Q: The target is a nucleoid-associated protein from Halanaerobiaceae.

Target sequence: MNNMDDIMGQIAVIKQRMNQLQEELKKTKVNGSDDDKIITVIVSGSGQVIDYEFDLKKIEIFDQEKLIKSLIEATNRGLTAARELEAKKKKEIVGTVDIPNIPGLF

Starting minibinder: MSEAEEEALEFFEVTGAESDEAFERLIKQLRKLAEYKDSEEGYRFIAQLQELRSAADEGPEAWEELARRLLEQRESQ

The two are predicted to dock like this:
């Protein structure tokens, strides 16, 4: 009886912390850049593109194909950084509570 | 939806410019670049992106034409 109530209480704490994490991620920023650092894309921890920064001094001529490739590369890296940040935060939340070994729980 | 239209939508999704806010920020940076380099090609690219963005409400023919141009650029590298 008390063990089951403790387990359900810990599960509720994890769910609450996971919901709080989603709000925290919306306020956090990560970046992704292309290899040449011509473009940096700013992404929220929740995976929303917020802004772009171009280093105009590194661009000698307008090259549409290069810009498209750099945009895609920088954006993908920013989104990957956001996914990695979320995964790290989720592992920290699960690791801070003592969850019994219940098959299928996680 | 044609294959070309799917790839054009993928361009906006992959670059993060599918939201109005992100698109406007992308256009702002591209405009700064076009002005800094005094580049007609830069202004034409901005116009193409704005046309493609607005074509979503116009129908598949507008999307297909613009998407075809993007595919040709990818094939030529």
């Amino acid at each position: 009886m008390n063990n089951m109530d403790d387990i359900m209480g810990q599960i509720a704490v994890i769910k609450q912390r996971m919901n709080q994490l989603q709000e925290e991620l919306k306020k956090t920023k990560v970046n992704g850049s292309d290899d040449d650092k011509i473009i940096t894309v700013i992404v929220s921890g929740s995976g929303q593109v917020i802004d772009y920064e171009f280093d105009l001094k590194k661009i000698e001529i307008f090259d549409q194909e290069k810009l498209i490739k750099s945009l895609i590369e920088a954006t993908n890296r920013g989104l990957t950084a956001a996914r990695e940040l979320e995964a790290k935060k989720k592992k920290e939340i699960v690791g801070t509570v003592d969850i019994p070994n219940i098959p299928g729980l996680f | 939806m044609s294959e070309a239209e799917e790839e054009a939508l993928e361009f906006f999704e992959v670059t993060g410019a599918e939201s109005d806010e992100a698109f406007e920020r992308l256009i702002k940076q591209l405009r700064k670049l076009a002005e800094y380099k005094d580049s007609e090609e830069g202004y034409r690219f901005i116009a193409q992106l704005q046309e493609l963005r607005s074509a979503a409400d116009e129908g598949p023919e507008a999307w297909e034409e613009l998407a075809r141009r993007l595919l040709e650029q990818r094939e030529s590298q």

All structures and binding effects here come from computation, not measurement.

What does R25Y/E41Q do to the binder?

A: It is predicted to be very harmful, with no reliable binding pose. R25, in the binder's second helix, forms a salt bridge with target D51 and a hydrogen bond to the backbone of target I50, while E41, in the third helix, touches target F62. Tyrosine cannot keep the salt bridge, a plausible cause, although the two mutations are not separated.

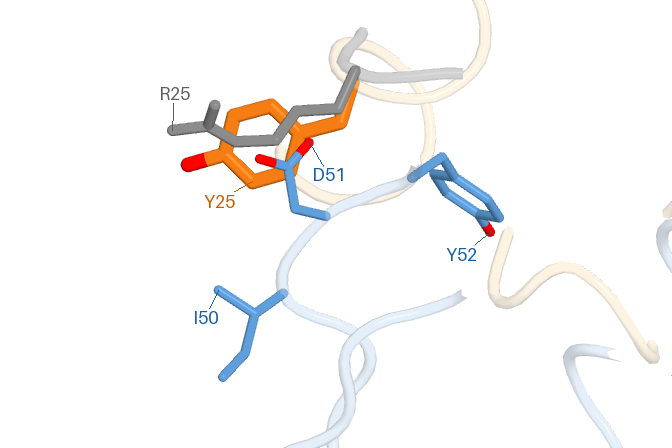
R25Y near target I50, D51 and Y52, with the old side chain gray, the new one orange and target residues blue. The close-ups each come from a single predicted structure, whose polar contacts are dashed; some don't hold up in repeat predictions, and the text doesn't count them.

Q: Next, on the starting design, is V14T/L26V.

A: The calculation strongly disfavors it and finds no dependable pose. V14, in the binder's first helix, rests against target I72, and L26, in the second, against target Y52 and L71. Adding a hydroxyl at one position and shortening the other probably weakens this hydrophobic contact.

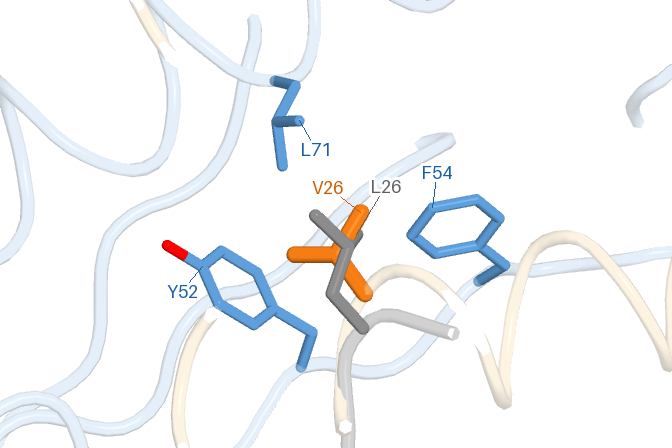
L26V with target Y52, F54 and L71.

Q: How does L30I/F45T fare?

A: This variant is predicted to bind more weakly. In the binder's second helix, I30 keeps the leucine's contact with target F54 and adds L67. In the third, F45 covers target F62, Q64 and I68, whereas the small, polar threonine reaches only Q64. The binder also shifts, so the lost aromatic surface may be only part of the cost.

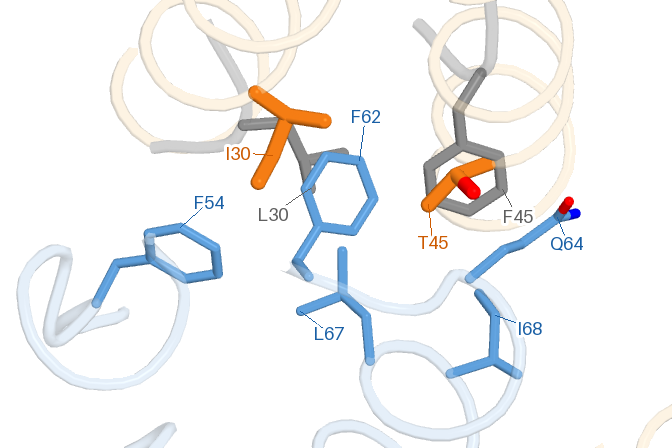
F45T and L30I with target F54, F62, Q64, L67 and I68.

Q: And L26V paired with L30I?

A: It is predicted to be severely harmful, leaving no trustworthy pose. These binder leucines lie a turn apart, against target Y52, L71 and F54. Both replacements branch close to the backbone, which suits a helix less well and may spoil the fit.

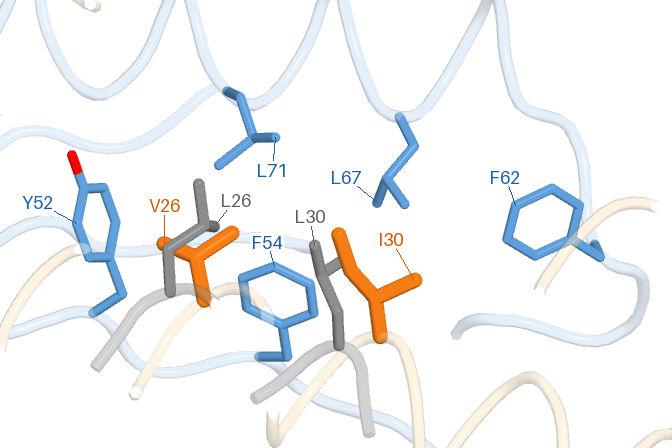
L26V and L30I with target Y52, F54, F62, L67 and L71.

Q: What about F11W/K32L/S39D/S76D?

A: The calculation disfavors it. F11, in the binder's first helix, sits against target I68, but tryptophan only grazes I68 and L71, perhaps because the larger ring fits poorly. Little else changes: binder position 32 still skims target L56, loop position 39 still meets target F62, and position 76 stays off the interface.

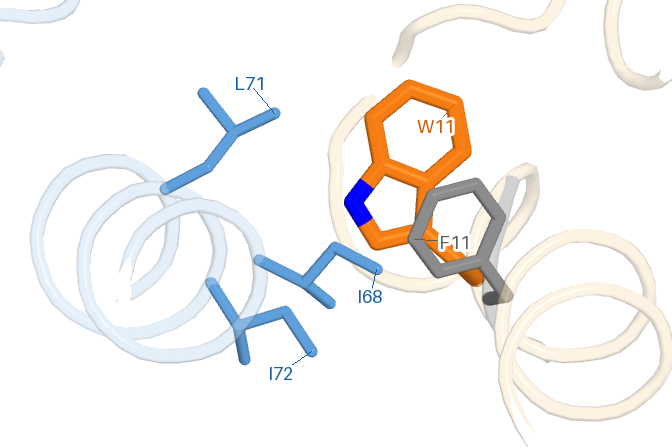
F11W with target I68, L71 and I72.

Q: What happens with L33V/Y36K?

A: It is predicted to bind more tightly and becomes the best design so far. In the binder's second helix, V33 keeps target F54, L56, I59 and F62 but gives up L67, and K36 loses the tyrosine's contact with L56. Nearby, binder K32, A34 and K37 gain contacts with target L56, F62 and I61, respectively. Smaller side chains may let the helix settle differently, but the contacts do not clearly explain the gain.

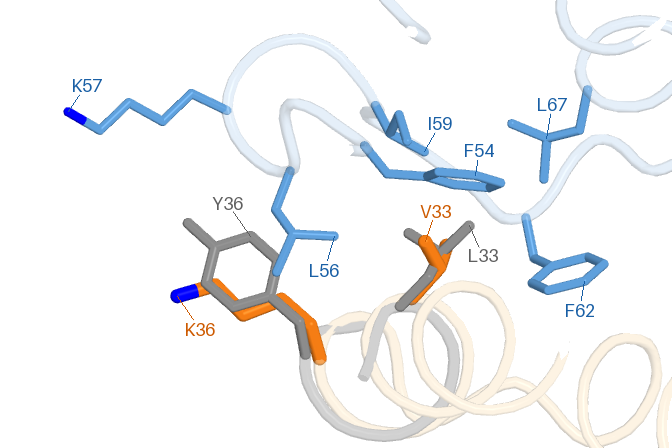
L33V and Y36K with target F54, L56, K57, I59, F62 and L67.

Q: With those carried forward, what does A4T/K37F do?

A: The calculation favors it, and both mutations join the best design so far. Binder position 4 is off the interface before and after. At position 37, phenylalanine trades the lysine's hydrogen bond to the backbone of target I59 for contact along the target loop from I59 to F62. Binder K36 now hydrogen-bonds to the backbones of target L56 and I59. A ring suits this largely hydrophobic loop, making K37F the likelier contributor.

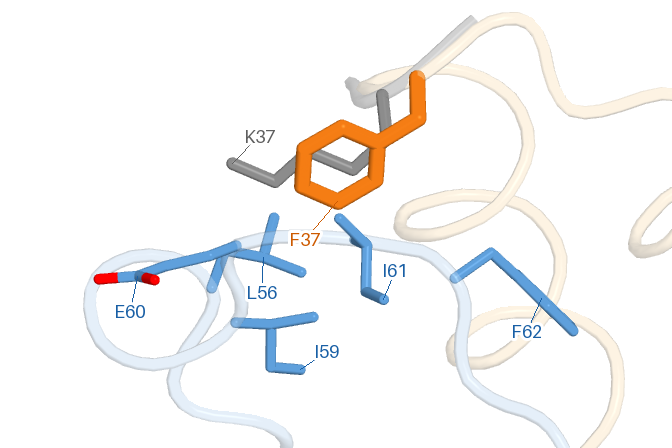
K37F with target L56, I59, E60, I61 and F62.

Q: How does Q29L/K32E compare with that design?

A: Much weaker binding is predicted, and the pose moves. Q29, in the binder's second helix, hydrogen-bonds to the backbone of target Y52 and F54. Leucine lies against those residues and E53 but cannot form such bonds, which may leave the edge of the target's strand unsatisfied. Binder position 32 touches target L56 with either charge.

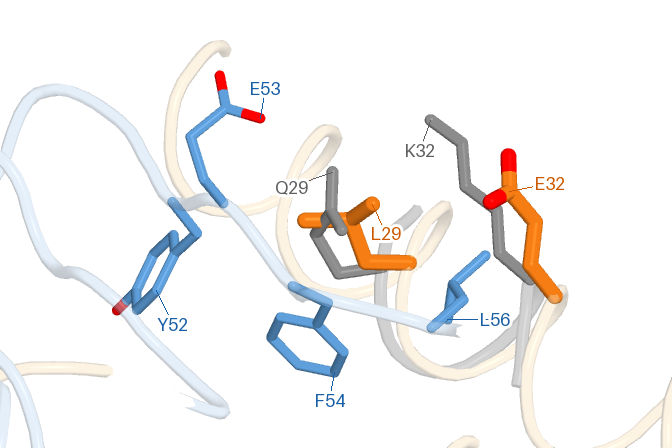
Q29L and K32E with target Y52, E53, F54 and L56.

Q: What comes of T15I/E64S?

A: It is predicted to be harmless but no improvement, so it is not kept. T15, in the binder's first helix, makes backbone hydrogen bonds with target Y52 and T75 and touches L71, while isoleucine only brushes Y52. Binder F11 moves from target I68 to L71 and I72, and binder V14 from target I72 to T75, which may compensate. Binder position 64 stays clear of the target.

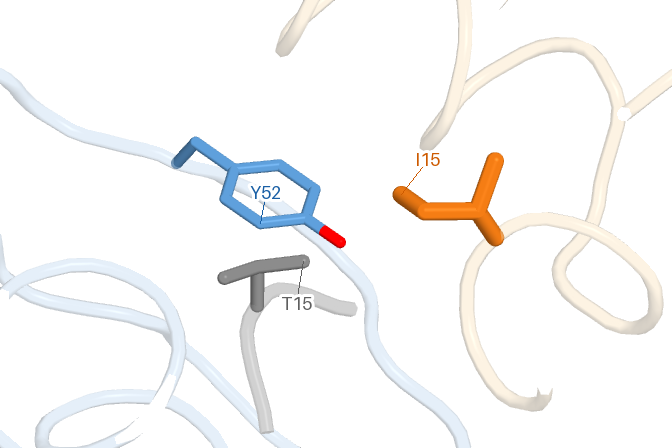
T15I near target Y52, with the old binder overlaid on the new pose.

Q: And A8M/F11M, both in the first helix?

A: The pair is predicted to be harmful. Binder M8 just reaches target Q64 and I68, where alanine makes no lasting contact, and M11 extends from I68 to L71 and I72. However, binder T15 and G16 lose contacts. A flexible methionine at 11 may seat the helix less firmly than a rigid ring.

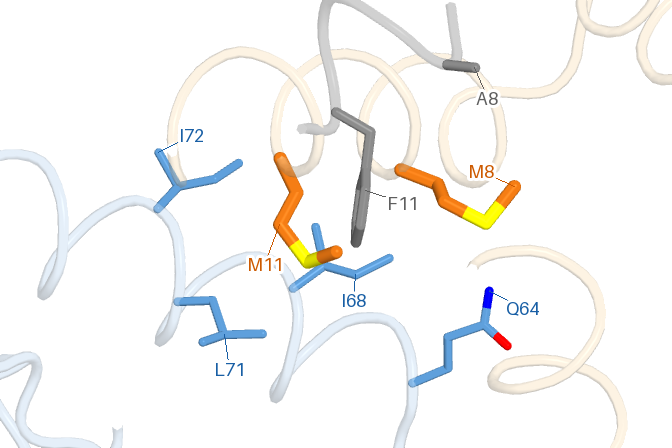
F11M and A8M with target Q64, I68, L71 and I72.

Q: What is the result for G16Q/A34L?

A: It is heavily disfavored by the calculation. Binder G16 loses its backbone hydrogen bond to target Y52, and position 34, in the second helix, loses target F62 despite growing. Neither new side chain finds a lasting partner. Glycine allows unusual backbone turns and alanine fits tight spaces, so either site may need to stay small.

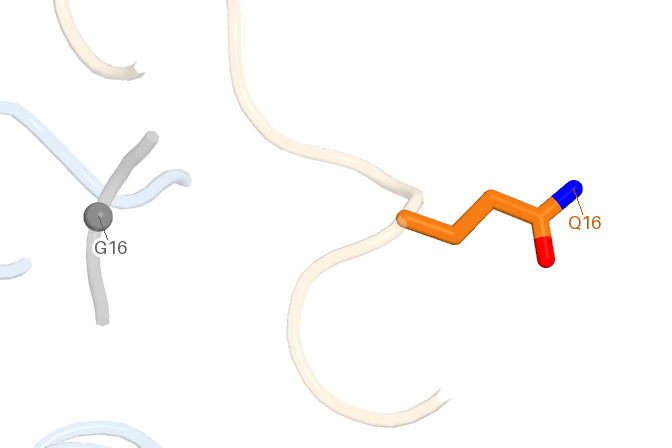
G16Q, with the old binder overlaid on the new pose and no target residue near enough to draw.

Q: Take V14S/R25E/L26F/E41D.

A: The predicted harm is large, and no credible pose emerges. Glutamate at binder position 25 would face the like charge of target D51. Serine at 14 removes hydrophobic surface beside target I72, and phenylalanine at 26 may crowd target Y52, F54 and L71. Binder E41 has only glancing contacts to lose. The blame cannot be divided.

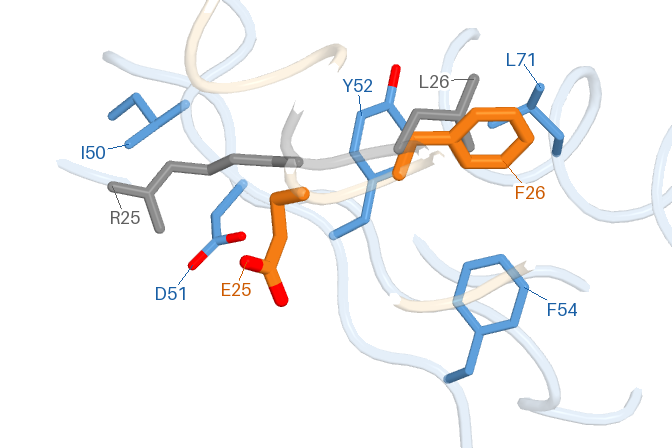
L26F and R25E with target I50, D51, Y52, F54 and L71.

Q: How about F11W/A22T/K36Y/F37I?

A: This variant is predicted to bind far more weakly. Binder Y36 touches target L56 but lacks the lysine's hydrogen bonds to the L56 and I59 backbones, a possible cause. Binder I37 still lines the target loop, and W11 moves from target I68 to L71 and I72. T22, in the binder's second helix, adds a hydrogen bond to the backbone of target V49 and a contact with Y52, without rescuing the variant.

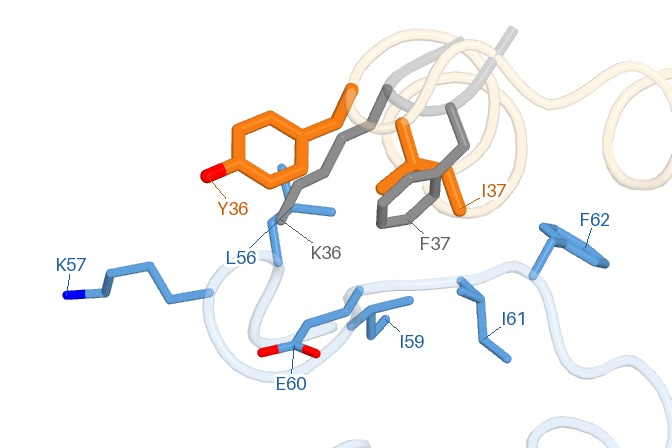
F37I and K36Y with target L56, K57, I59, E60, I61 and F62.

Q: What does M1S/F11M give?

A: The calculation disfavors it. The binder's first residue is away from the target either way. M11 again spreads over target I68, L71 and I72, while binder T15 loses its hydrogen bonds. Suspicion falls mainly on F11M, the only interface mutation.

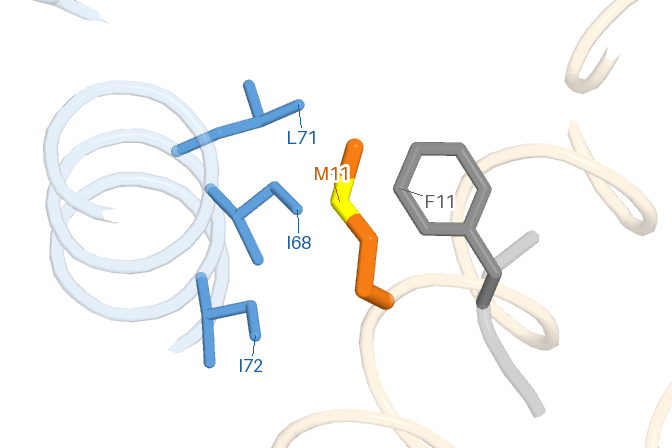
F11M with target I68, L71 and I72.

Q: And V14A/A22F/K36S/F37L?

A: It is predicted to be very harmful. Binder A14 no longer reaches target I72, and S36 loses the lysine's hydrogen bonds to target L56 and I59, probably being too short. Binder L37 keeps the same loop partners, and F22 adds target Y52 to its V49 contact. The two shortened side chains at 14 and 36 are plausible causes.

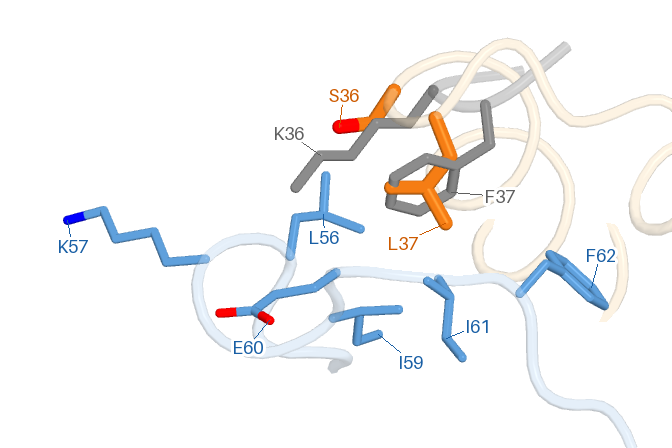
F37L and K36S with target L56, K57, I59, E60, I61 and F62.

Q: What follows from K36L/F37S/S39Q/E41N?

A: A large loss of binding is predicted. Binder L36 touches target L56 but cannot hydrogen-bond through its side chain, and S37 keeps only I61 of the target loop. Binder Q39 and N41 both bond to the backbone of target F62, yet this apparently cannot replace the lysine and the ring.

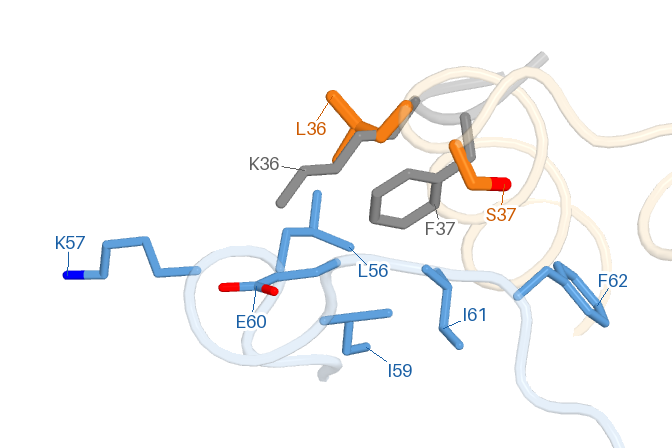
F37S and K36L with target L56, K57, I59, E60, I61 and F62.

Q: How does M1S/A8M/T15I/K32E do?

A: It is predicted to be helpful and is now the best design so far. Binder M8 lies against target I68 and I72, where alanine falls short. I15 gives up the hydrogen bonds at that position and only skims target Y52, while binder F11 moves from target I68 onto L71, I72 and T75. Binder E32 keeps target L56, and S1 stays free. Methionine may fill the space the ring vacates, though no mutation is isolated. Each also appears in an earlier variant that brings no gain, so context seems to matter.

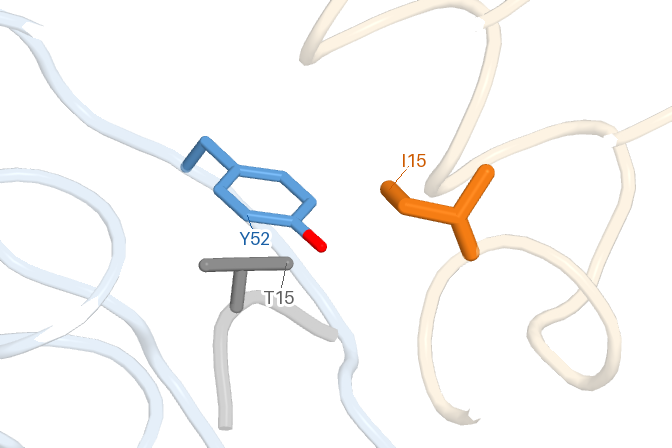
T15I beside target Y52, with the old binder superimposed on the new pose.

Q: Building on that, what about F11M/S19N?

A: It is predicted to bind more weakly. Binder M11 keeps target L71 and I72 but swaps T75 for I68. Binder M8 loses target I72, and binder E18 loses its hydrogen bond to target Y52. N19, in a binder loop, merely brushes target Q48 and V49. Once more, the ring at 11 seems to organize its neighbors better than methionine.

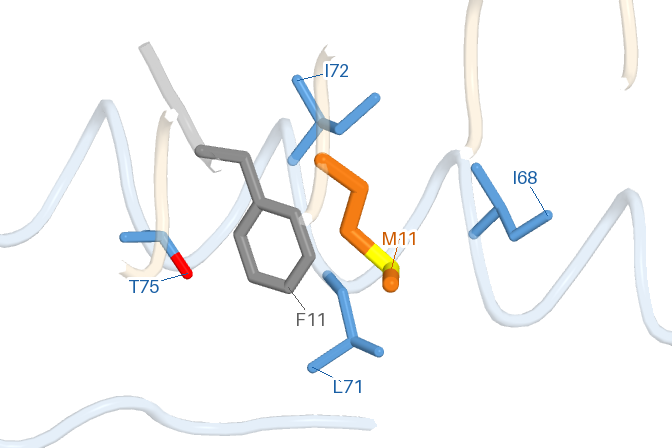
F11M with target I68, L71, I72 and T75.

Q: Which design is best overall?

A: The one carrying M1S/A4T/A8M/T15I/K32E/L33V/Y36K/K37F. It is predicted to bind far more tightly than the start, with a confidently modelled interface.

Final sequence: SSETEEEMLEFFEVIGAESDEAFERLIKQLREVAEKFDSEEGYRFIAQLQELRSAADEGPEAWEELARRLLEQRESQ

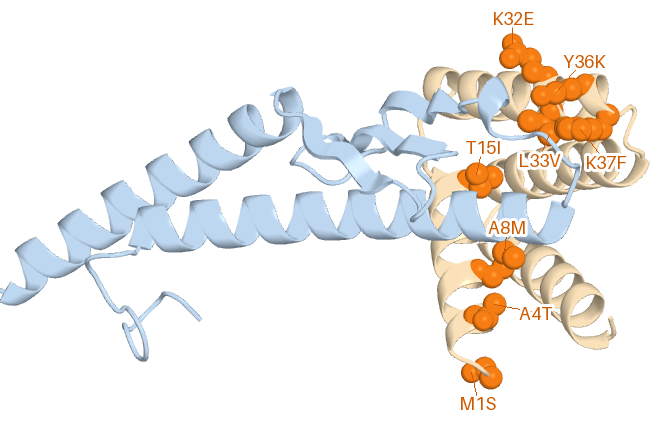
The final complex, with the target pale blue, the binder pale orange and side chains that differ from the start as orange spheres.

Q: What does this target want from a binder?

A: The predictions favor hydrophobic coverage with a few well-placed polar groups. Binder M8, F11, V14 and F45 cover the target helix around I68, L71, I72 and T75. Binder L26, L30 and V33 meet the hydrophobic patch formed by target Y52, F54, L56 and L67, and an aromatic ring at 37 lies along the target loop from I59 to F62.

The favored polar groups are binder R25 opposite target D51, Q29 at the backbone of target F54, and K36 at the backbones of target L56 and I59. In the final model, binder E18 also hydrogen-bonds to target Y52, and binder R74 forms a salt bridge with target E65.

The calculation disfavors variants that put methionine or tryptophan at binder position 11, resize L26, make 14, 37 or 45 small or polar, enlarge G16 and A34 together, or replace R25, Q29 or K36 in the best design so far. Every variant combines mutations, so these single-position preferences remain inferences.